# Side-chain recognition between a minibinder and NADH-quinone oxidoreductase subunit C

A binding site that mixes nonpolar and polar groups poses a problem of compensation. Covering its hydrocarbon surface is favorable, but each charge or backbone amide stripped of water in the process needs a new partner. The site on bacterial NADH-quinone oxidoreductase subunit C was of this kind, with methionine, leucine, valine and tyrosine side chains lying among charged residues and accessible backbone.

Substitutions in a 68-residue minibinder were tested against this site, each design being made from and compared with the best one so far, called the reference. Every structure and outcome described here was computed, not measured.

Target sequence: MEKYWLLKDDIPDFFEKFPHAGYTEQFGQPNVRIPKEDLAELFDFWKNHSKYPMDMLLDITAVDYLSSDFAEKPNLTGREEDLYSETRFDVVYHFYSVSTNRRIRVITSCGGEHPEVLSSYAWWKAAYYIEREVWDMFGIKFTNHPELRRVLMYEEFEGHPLRKDYPLMGEQPRVKLRNPEQEND

Starting binder sequence: MSEEEIEQIAYRLKYNQLEDFMENGLSAEEIAEKAVVVFDLEEPLSEEEVEKLTKKIEEFLKEYEEER

Predicted complex (target, then binder):
């Protein structure tokens, strides 16, 4: 099988430039973690890398680490500060170098009352719709994104359905108000 | 891998990566060969699977050219 993950030894210059970056491997798959404050420098580094230029952003995904106990039993032992933990969410960037067939996964954390990270749109135009989808699903704002204000289906859509506290914050104001007995034949 | 899974991969390539691959000058077959990396598949596609995916990508490229 062809090697395409960039491992730590492939990119010593990255760790020289970002000496506080975290590195782990799980099942041969590396994860690089950096503070969100370093994102602009990181995006520039990878877009313009002399050996492994990241020509493409394949995807951005997110993980909500809110305790499942909080989501299932909000009135029990959930800590309200966990809702606003500065590390509640991971944002996971999937970069790809077409010219070298190499790939890297970069993770940054965000949280607080208004979780946000810098948009990658200035470096990769593919981020336009990807970041809007993450915003709609998780409520993580991508600062400097050209059109984050537009929602998916409705402007009045409330809440972020992939947040673990979504059922607790309110129902989507939608509607299938028709009688169920007529709905499916 | 089933034909339905190959078609799903082809659609994901079409909507998310095809334009970027074209700008990088890749052929339909070269794009199909990248699926293992793009989707982090546990196994490389077989030659037969690559051929099926290539045909679907060629259809998408033809559609793209006709719209230009």
């Amino acid at each position: 099988m062809e090697k395409y993950w960039l491992l730590k030894d492939d990119i010593p210059d990255f760790f020289e430039k970002f000496p506080h970056a975290g590195y782990t491997e799980q099942f041969g798959q590396p994860n690089v973690r950096i503070p969100k404050e370093d994102l602009a420098e990181l995006f520039d580094f990878w877009k313009n890398h002399s050996k492994y230029p990241m020509d493409m952003l394949l995807d951005i995904t997110a993980v909500d680490y809110l305790s499942s106990d909080f989501a299932e039993k909000p009135n029990l032992t959930g800590r309200e500060e966990d809702l606003y933990s500065e590390t509640r969410f991971d944002v996971v960037y999937h970069f790809y170098s077409v010219s070298t067939n190499r790939r890297i996964r970069v993770i940054t954390s965000c949280g607080g009352e208004h979780p946000e990270v810098l948009s990658s749109y200035a470096w990769w135009k593919a981020a336009y719709y990807i970041e809007r989808e993450v915003w709609d699903m998780f409520g993580i704002k991508f600062t400097n994104h050209p059109e984050l204000r537009r929602v998916l289906m409705y402007e009045e859509f409330e809440g972020h359905p992939l947040r673990k506290d979504y059922p607790l914050m309110g129902e989507q104001p939608r509607v299938k108000l028709r009688n169920p007995e007529q709905e499916n034949d | 891998m089933s034909e339905e899974e190959i078609e799903q991969i082809a659609y994901r390539l079409k909507y998310n990566q095809l334009e970027d691959f074209m700008e990088n000058g890749l052929s339909a077959e070269e794009i199909a060969e990248k699926a293992v990396v793009v989707f982090d598949l546990e196994e490389p596609l077989s030659e037969e699977e690559v051929e099926k995916l290539t045909k679907k990508i060629e259809e998408f490229l033809k559609e793209y050219e006709e719209e230009r």

In the starting model, the binder's first helix laid Gln17, Asp20, Phe21 and Asn24 across a patch formed by target Met56, Leu58, Tyr96 and Val98, assisted by binder Leu26 in the following loop. The second helix contributed Val37 and Val38, whose backbone formed hydrogen bonds with target Arg103. Beyond that helix, binder Asp40 reached target Tyr4, Trp5 and Gln29.

## V37E

V37E was predicted to destabilize the complex severely. Binder Val37 had rested against target Tyr4, Tyr96 and Arg103, whereas the glutamate design could not be placed reliably. The cost of desolvating a carboxylate between aromatic rings probably outweighed any attraction to the arginine.

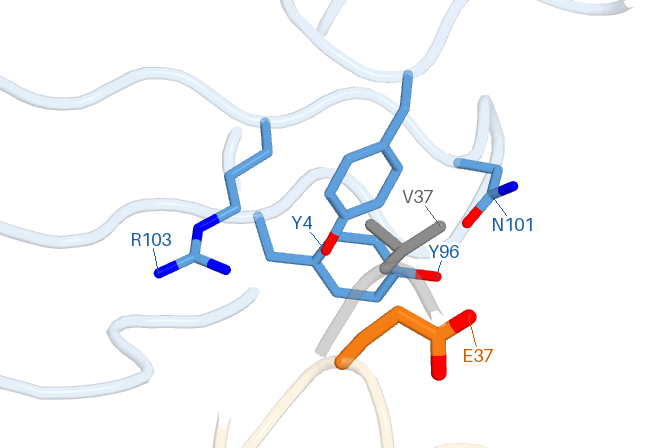
V37E beside target Tyr4, Tyr96, Asn101 and Arg103, with the old side chain gray, the new one orange and target residues blue. In every panel, a dashed line is a polar contact in that particular model; some don't hold up in repeat predictions, and the text doesn't count them.

## N24Y+K34A

The pair N24Y+K34A was predicted to be deleterious. Binder Tyr24 kept the asparagine's contact with target Val98 and added Asp55. Binder Ala34 still grazed target Tyr96 but lost the lysine's faint contacts with Val98 and Asn101. Either substitution could have been responsible.

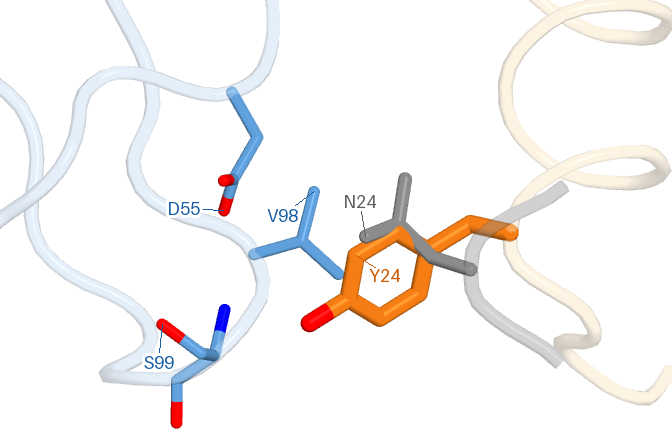
N24Y with target Asp55, Val98 and Ser99.

## F21Y+D40W

Together, F21Y+D40W were predicted to be strongly deleterious, leaving no well-defined binding mode. Binder Phe21 had covered target Met56, Tyr96 and Val98, while binder Asp40 had formed hydrogen bonds with target Tyr4 and Gln29. A nonpolar contact and a polar one were thus altered at once, and this design could not separate their effects.

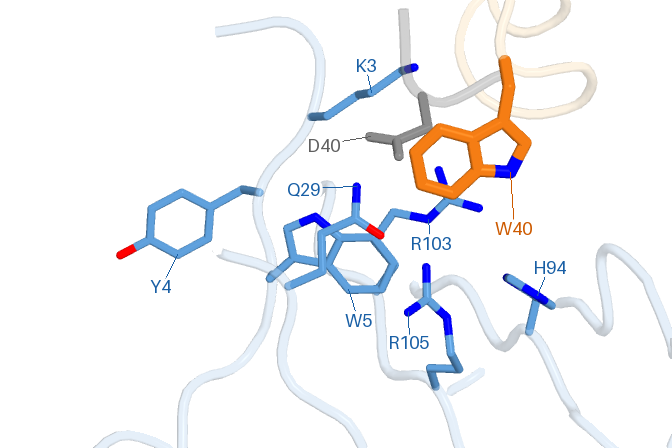
D40W with target Lys3, Tyr4, Trp5, Gln29, His94, Arg103 and Arg105.

## L41A

A large destabilization was predicted for L41A. Binder Leu41, a loop residue, had only brushed target Tyr4, yet with alanine the binder had no dependable placement. So slight a contact did not explain the result; the leucine may have supported the loop's own conformation.

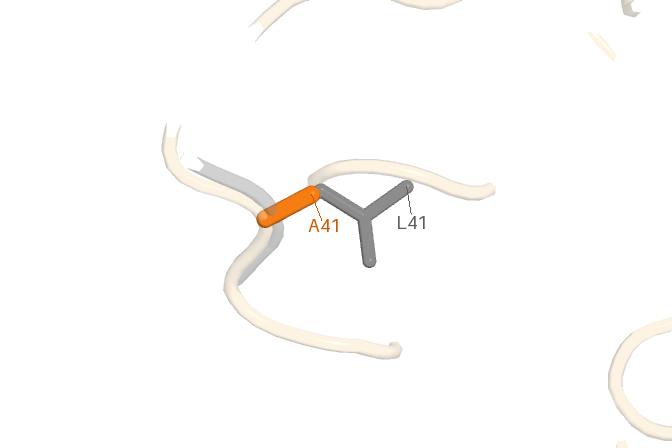
L41A laid onto the earlier design's pose, with no target residue near enough to draw.

## Q17R+V36F

Q17R+V36F was predicted to destabilize the complex greatly, and its bound arrangement was uncertain. Binder Gln17 had lain against target Met56 and Leu58, hydrogen-bonded to the backbone of the latter, while binder Val36 had scarcely reached target Tyr4. A charge on the nonpolar patch was a plausible cause, although the added phenyl ring could not be excluded.

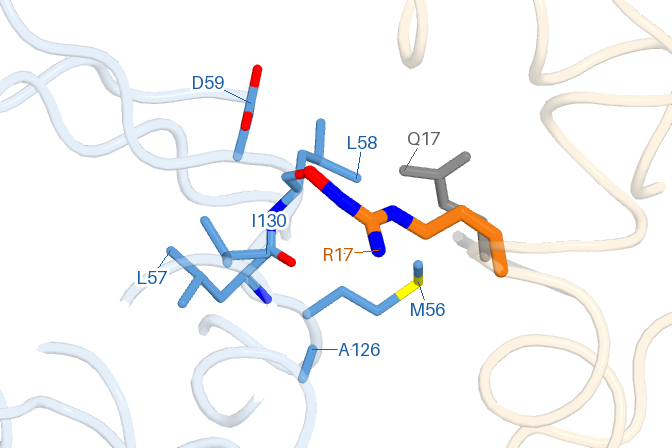
Q17R with target Met56, Leu57, Leu58, Asp59, Ala126 and Ile130.

## F21Y

On its own, F21Y was predicted to be deleterious. Binder Tyr21 retained target Met56 and formed a hydrogen bond to the backbone of Leu57, but gave up Tyr96 and Val98. The binder shifted toward target Trp124, Ala126 and Tyr129, and its Gln17 and Asp20 left target Met56. Satisfying the hydroxyl apparently cost more than it returned. The loss was milder than with F21Y+D40W, suggesting that the tryptophan had added harm of its own.

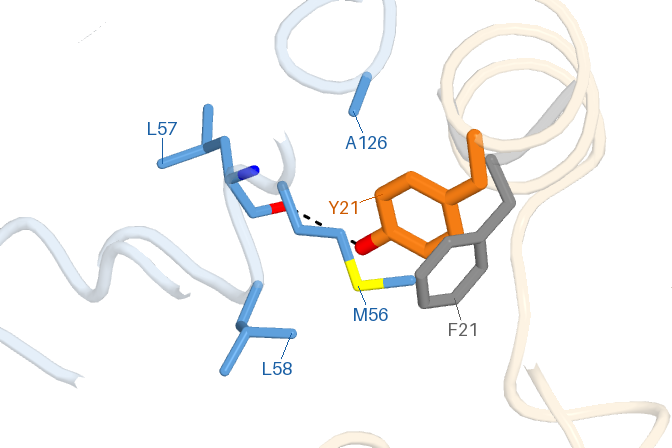
F21Y with target Met56, Leu57, Leu58 and Ala126, the old binder laid onto the new pose.

## K34Y

K34Y was predicted to be essentially neutral and was not retained. Where binder Lys34 had only skimmed the surface from the second helix, tyrosine settled against target Tyr96 and Val98. The binder moved, gaining contacts with target Leu57, Lys125 and Tyr129. However, its Phe21 lost target Tyr96, and its Val37 lost target Tyr4 and the hydrogen bond to Arg103. Gains and losses seemed to cancel.

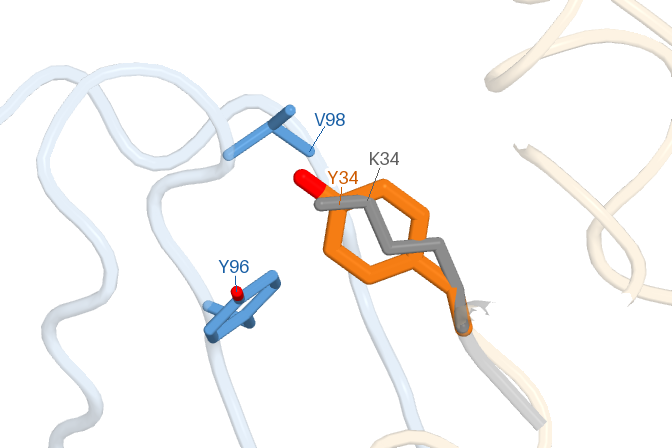
K34Y with target Tyr96 and Val98, the old binder laid onto the new pose.

## K34W

At the same position, K34W was predicted to be highly deleterious. The lysine's light contacts with target Tyr96, Val98 and Asn101 gave way to a complex with no reliable geometry. Since tyrosine had been tolerated, the size or shape of the indole was a likelier obstacle than aromatic character.

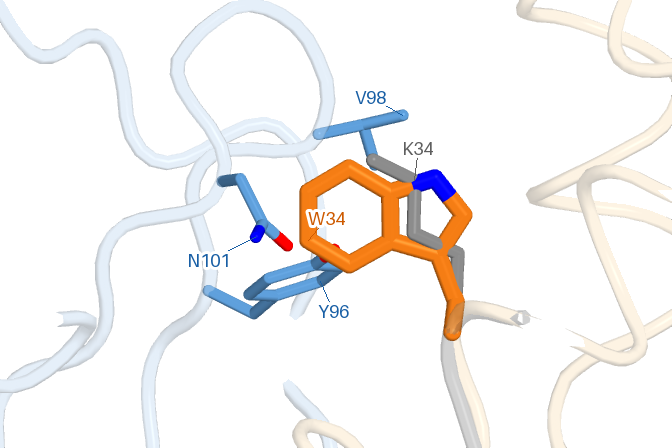
K34W laid onto the earlier design's pose, with target Tyr96, Val98 and Asn101.

## F39D

The prediction for F39D was a severe destabilization. Binder Phe39, in the second helix, had made only marginal contact with target Arg103, and the aspartate design found no settled orientation despite the complementary charge. The interface offered little explanation, but the ring may have belonged to the binder's hydrophobic core.

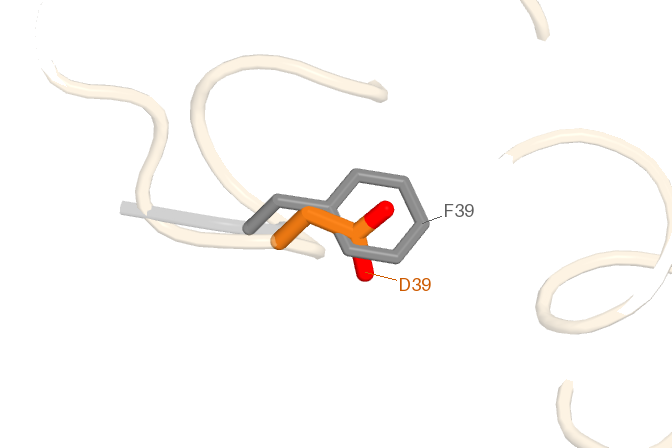
F39D, with no target residue near enough to draw.

## F39M+L41D

F39M+L41D was predicted to be strongly deleterious, with no credible docking geometry. Binder Phe39 and Leu41 had been at the fringe of target Arg103 and Tyr4, respectively. Disturbed packing within the binder was therefore a possible cause, though it could not be assigned to either substitution.

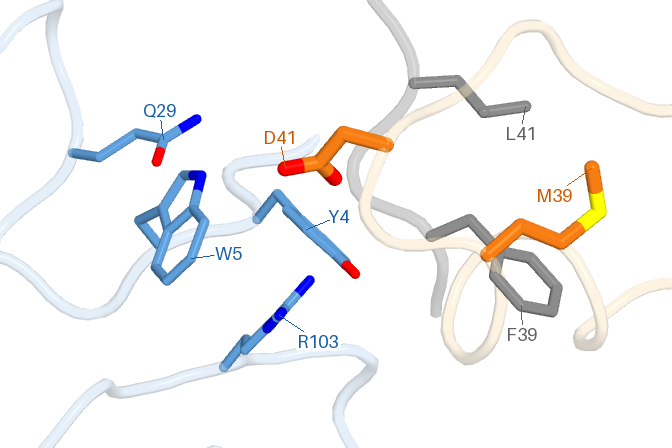
F39M+L41D with target Tyr4, Trp5, Gln29 and Arg103.

## L41D

Taken alone, L41D was predicted to destabilize the complex greatly, so it sufficed for a loss like the preceding one. The binder again lacked a trustworthy placement. Both alanine and aspartate had now failed to replace a leucine that hardly met target Tyr4, which suggested a structural need for nonpolar bulk.

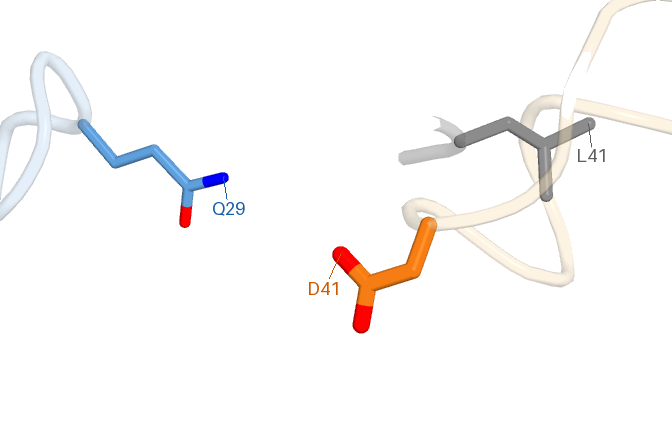
L41D with target Gln29.

## D40I

D40I was predicted to be severely deleterious, leaving the binding mode unresolved. An isoleucine side chain could not reproduce the hydrogen bonds from binder Asp40 to target Tyr4 and Gln29. As the earlier tryptophan design also suggested, the starting arrangement seemed to require a small polar residue in this loop.

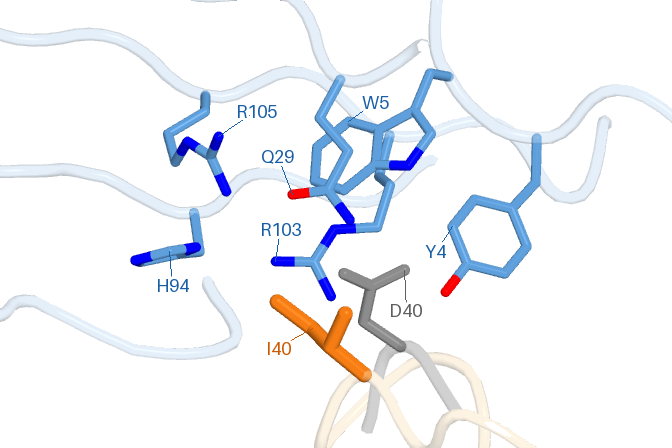
D40I with target Tyr4, Trp5, Gln29, His94, Arg103 and Arg105.

## Q17F+V36Y

Q17F+V36Y was predicted to stabilize the complex, and this design replaced the starting binder as the reference. Binder Phe17 forfeited the glutamine's hydrogen bond but kept contact with target Met56 and Leu58 and extended to Ala126, a nonpolar setting suited to a phenyl ring. Binder Tyr36 remained peripheral, grazing target Glu2 where valine had grazed Tyr4.

The binder also shifted. Its Glu19 met target Lys125, and its Asp20 left target Met56 to lie against Trp124 and form a hydrogen bond with the backbone of Lys125. In exchange, binder Phe21 lost target Tyr96, and binder Val37 lost its hydrogen bond to target Arg103. The contacts pointed toward Phe17, but neither substitution was tested alone, and both were carried forward.

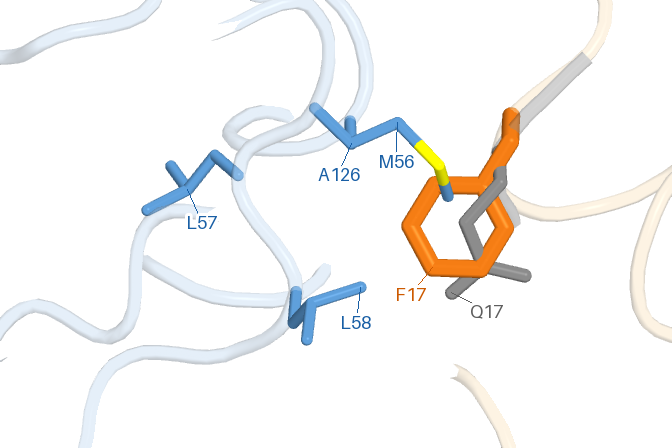
Q17F with target Met56, Leu57, Leu58 and Ala126, the old binder laid onto the new pose.

## N16G

Against the new reference, N16G was predicted to be strongly deleterious. Binder Asn16 had only lightly touched target Ala126, and glycine made no persistent contact. The binder nevertheless moved, separating its Phe17, Glu19 and Asp20 from target Ala126, Lys125 and Trp124, respectively. Glycine's low helix propensity may have loosened the stretch of the first helix that presented these side chains.

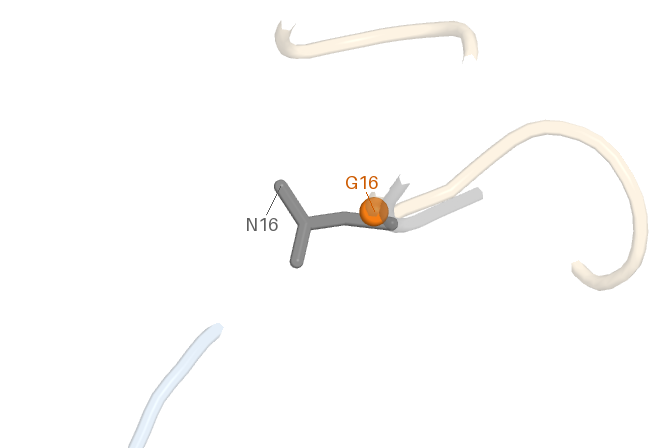
N16G, the old binder laid onto the new pose, with no target residue near enough to draw.

## V37I+V38L

For V37I+V38L, a large destabilization was predicted. Binder Val37 had contacted target Tyr4 and Tyr96, and binder Val38 had contacted target Met56, Leu58 and Tyr96. Their replacements kept only Tyr96, and binder Phe17 also lost target Leu58. The extra methylene groups, or one of them, probably held the second helix away from the surface, so that larger side chains reached less of the target.

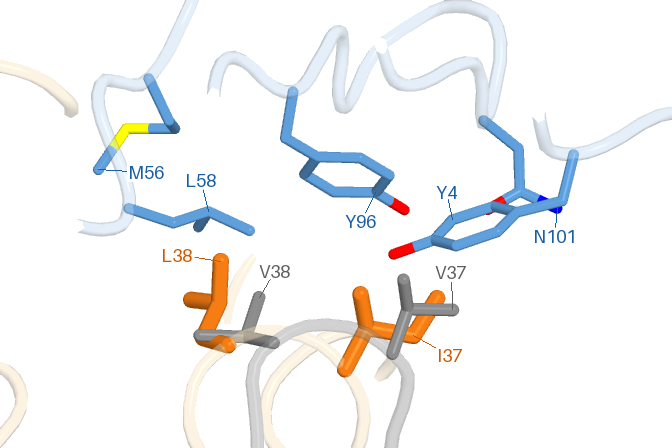
V37I+V38L with target Tyr4, Met56, Leu58, Tyr96 and Asn101.

## N24L

N24L was predicted to destabilize the complex. In the reference, binder Asn24 formed a hydrogen bond with the backbone of target Asp55; leucine lay instead against target Met56 and Val98. In the accompanying shift, binder Phe17, Glu19 and Asp20 lost contacts with target Ala126, Lys125 and Trp124. The amide may have helped to position the helix, a reading compatible with the earlier result for N24Y+K34A.

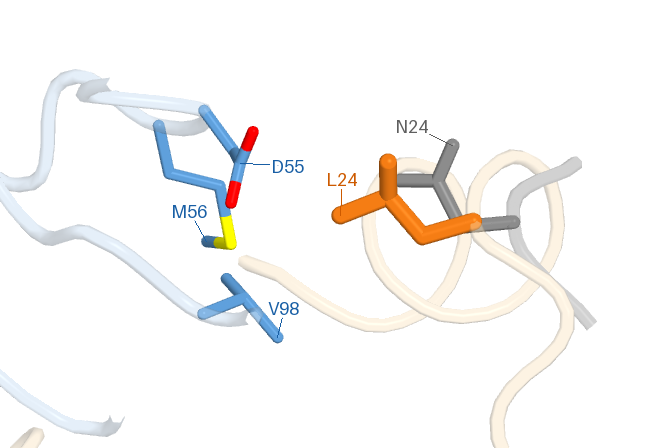
N24L with target Asp55, Met56 and Val98, the old binder laid onto the new pose.

## D20W

A deleterious effect was predicted for D20W. Binder Asp20 had nestled against target Trp124 and Lys125, hydrogen-bonded to the backbone of Lys125 and Ala126. Tryptophan contacted only target Met56. The displaced binder regained target Arg103 through Val37, but its Phe17 lost target Ala126 and its Asn24 lost the bond to target Asp55. Backbone NH groups are good partners for a carboxylate, and the indole presumably could not make up for their loss.

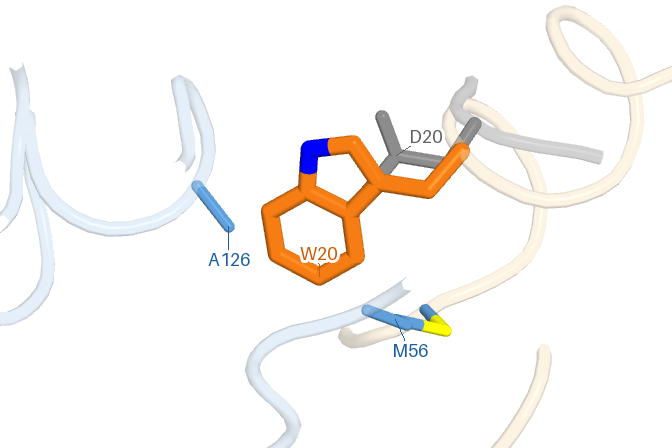
D20W with target Met56 and Ala126, the old binder laid onto the new pose.

## E30D

E30D was predicted to be beneficial and was adopted into the reference. Binder Glu30, in the second helix, had just reached target Val98 and Ser99, and the shorter aspartate kept only a faint contact with Val98. The charge was unchanged, and these contacts did not account for the improvement.

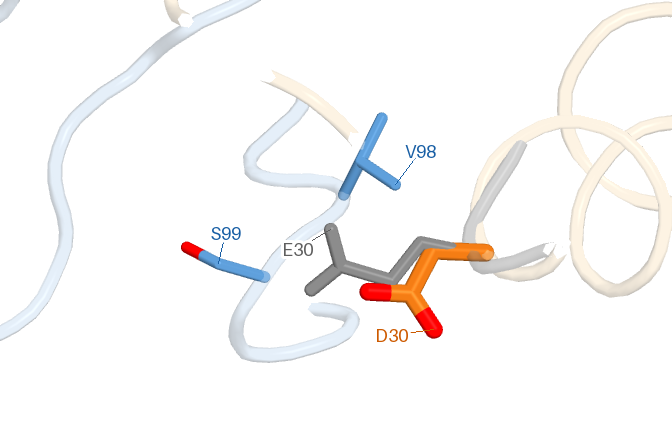
E30D with target Val98 and Ser99.

## Q17F+E30D+V36Y and the preferences of the site

The best design carried Q17F+E30D+V36Y. Its interface was modelled with confidence, and the combined substitutions were predicted to stabilize the complex greatly relative to the start.

Final binder sequence: MSEEEIEQIAYRLKYNFLEDFMENGLSAEDIAEKAYVVFDLEEPLSEEEVEKLTKKIEEFLKEYEEER

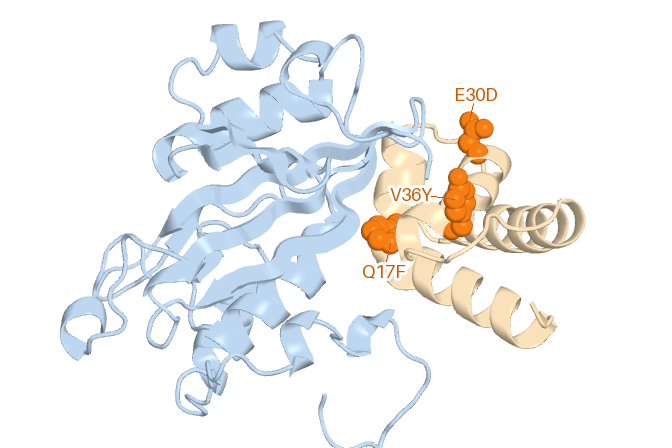
The whole final complex, with the target pale blue, the binder pale orange and side chains that differ from the start shown as orange spheres.

The predictions favored a closely fitted nonpolar center. Binder Phe17 covered target Met56, Leu58 and Ala126, with binder Phe21 also on target Met56. The compact binder residues Val37 and Val38 together met target Tyr4, Met56, Leu58 and Tyr96. Alongside them, binder Leu26 lay against target Asp55 and Val98, and binder Lys34 against target Tyr96, Val98 and Asn101.

At the rim, the predictions favored short polar side chains that engaged the target's backbone. Binder Asp20 bonded to target Lys125 and Ala126, with binder Glu19 resting against that lysine. Binder Asn24 bonded to the backbone of target Asp55 and also to Lys47. Away from the main contacts, the models preferred binder Asp30 and retention of Asn16, Phe39 and Leu41. Binder Asp40 mattered in the starting arrangement, although it was not among the principal final contacts.

The predictions argued against glycine at binder position 16, a hydroxyl on Phe21, tryptophan at 34, glutamate at 37 and joint enlargement of Val37 and Val38. They likewise disfavored aspartate at 39 or 41, truncation of Leu41, and exchanging the hydrogen-bonding side chains at 20, 24 or 40 for hydrophobic bulk.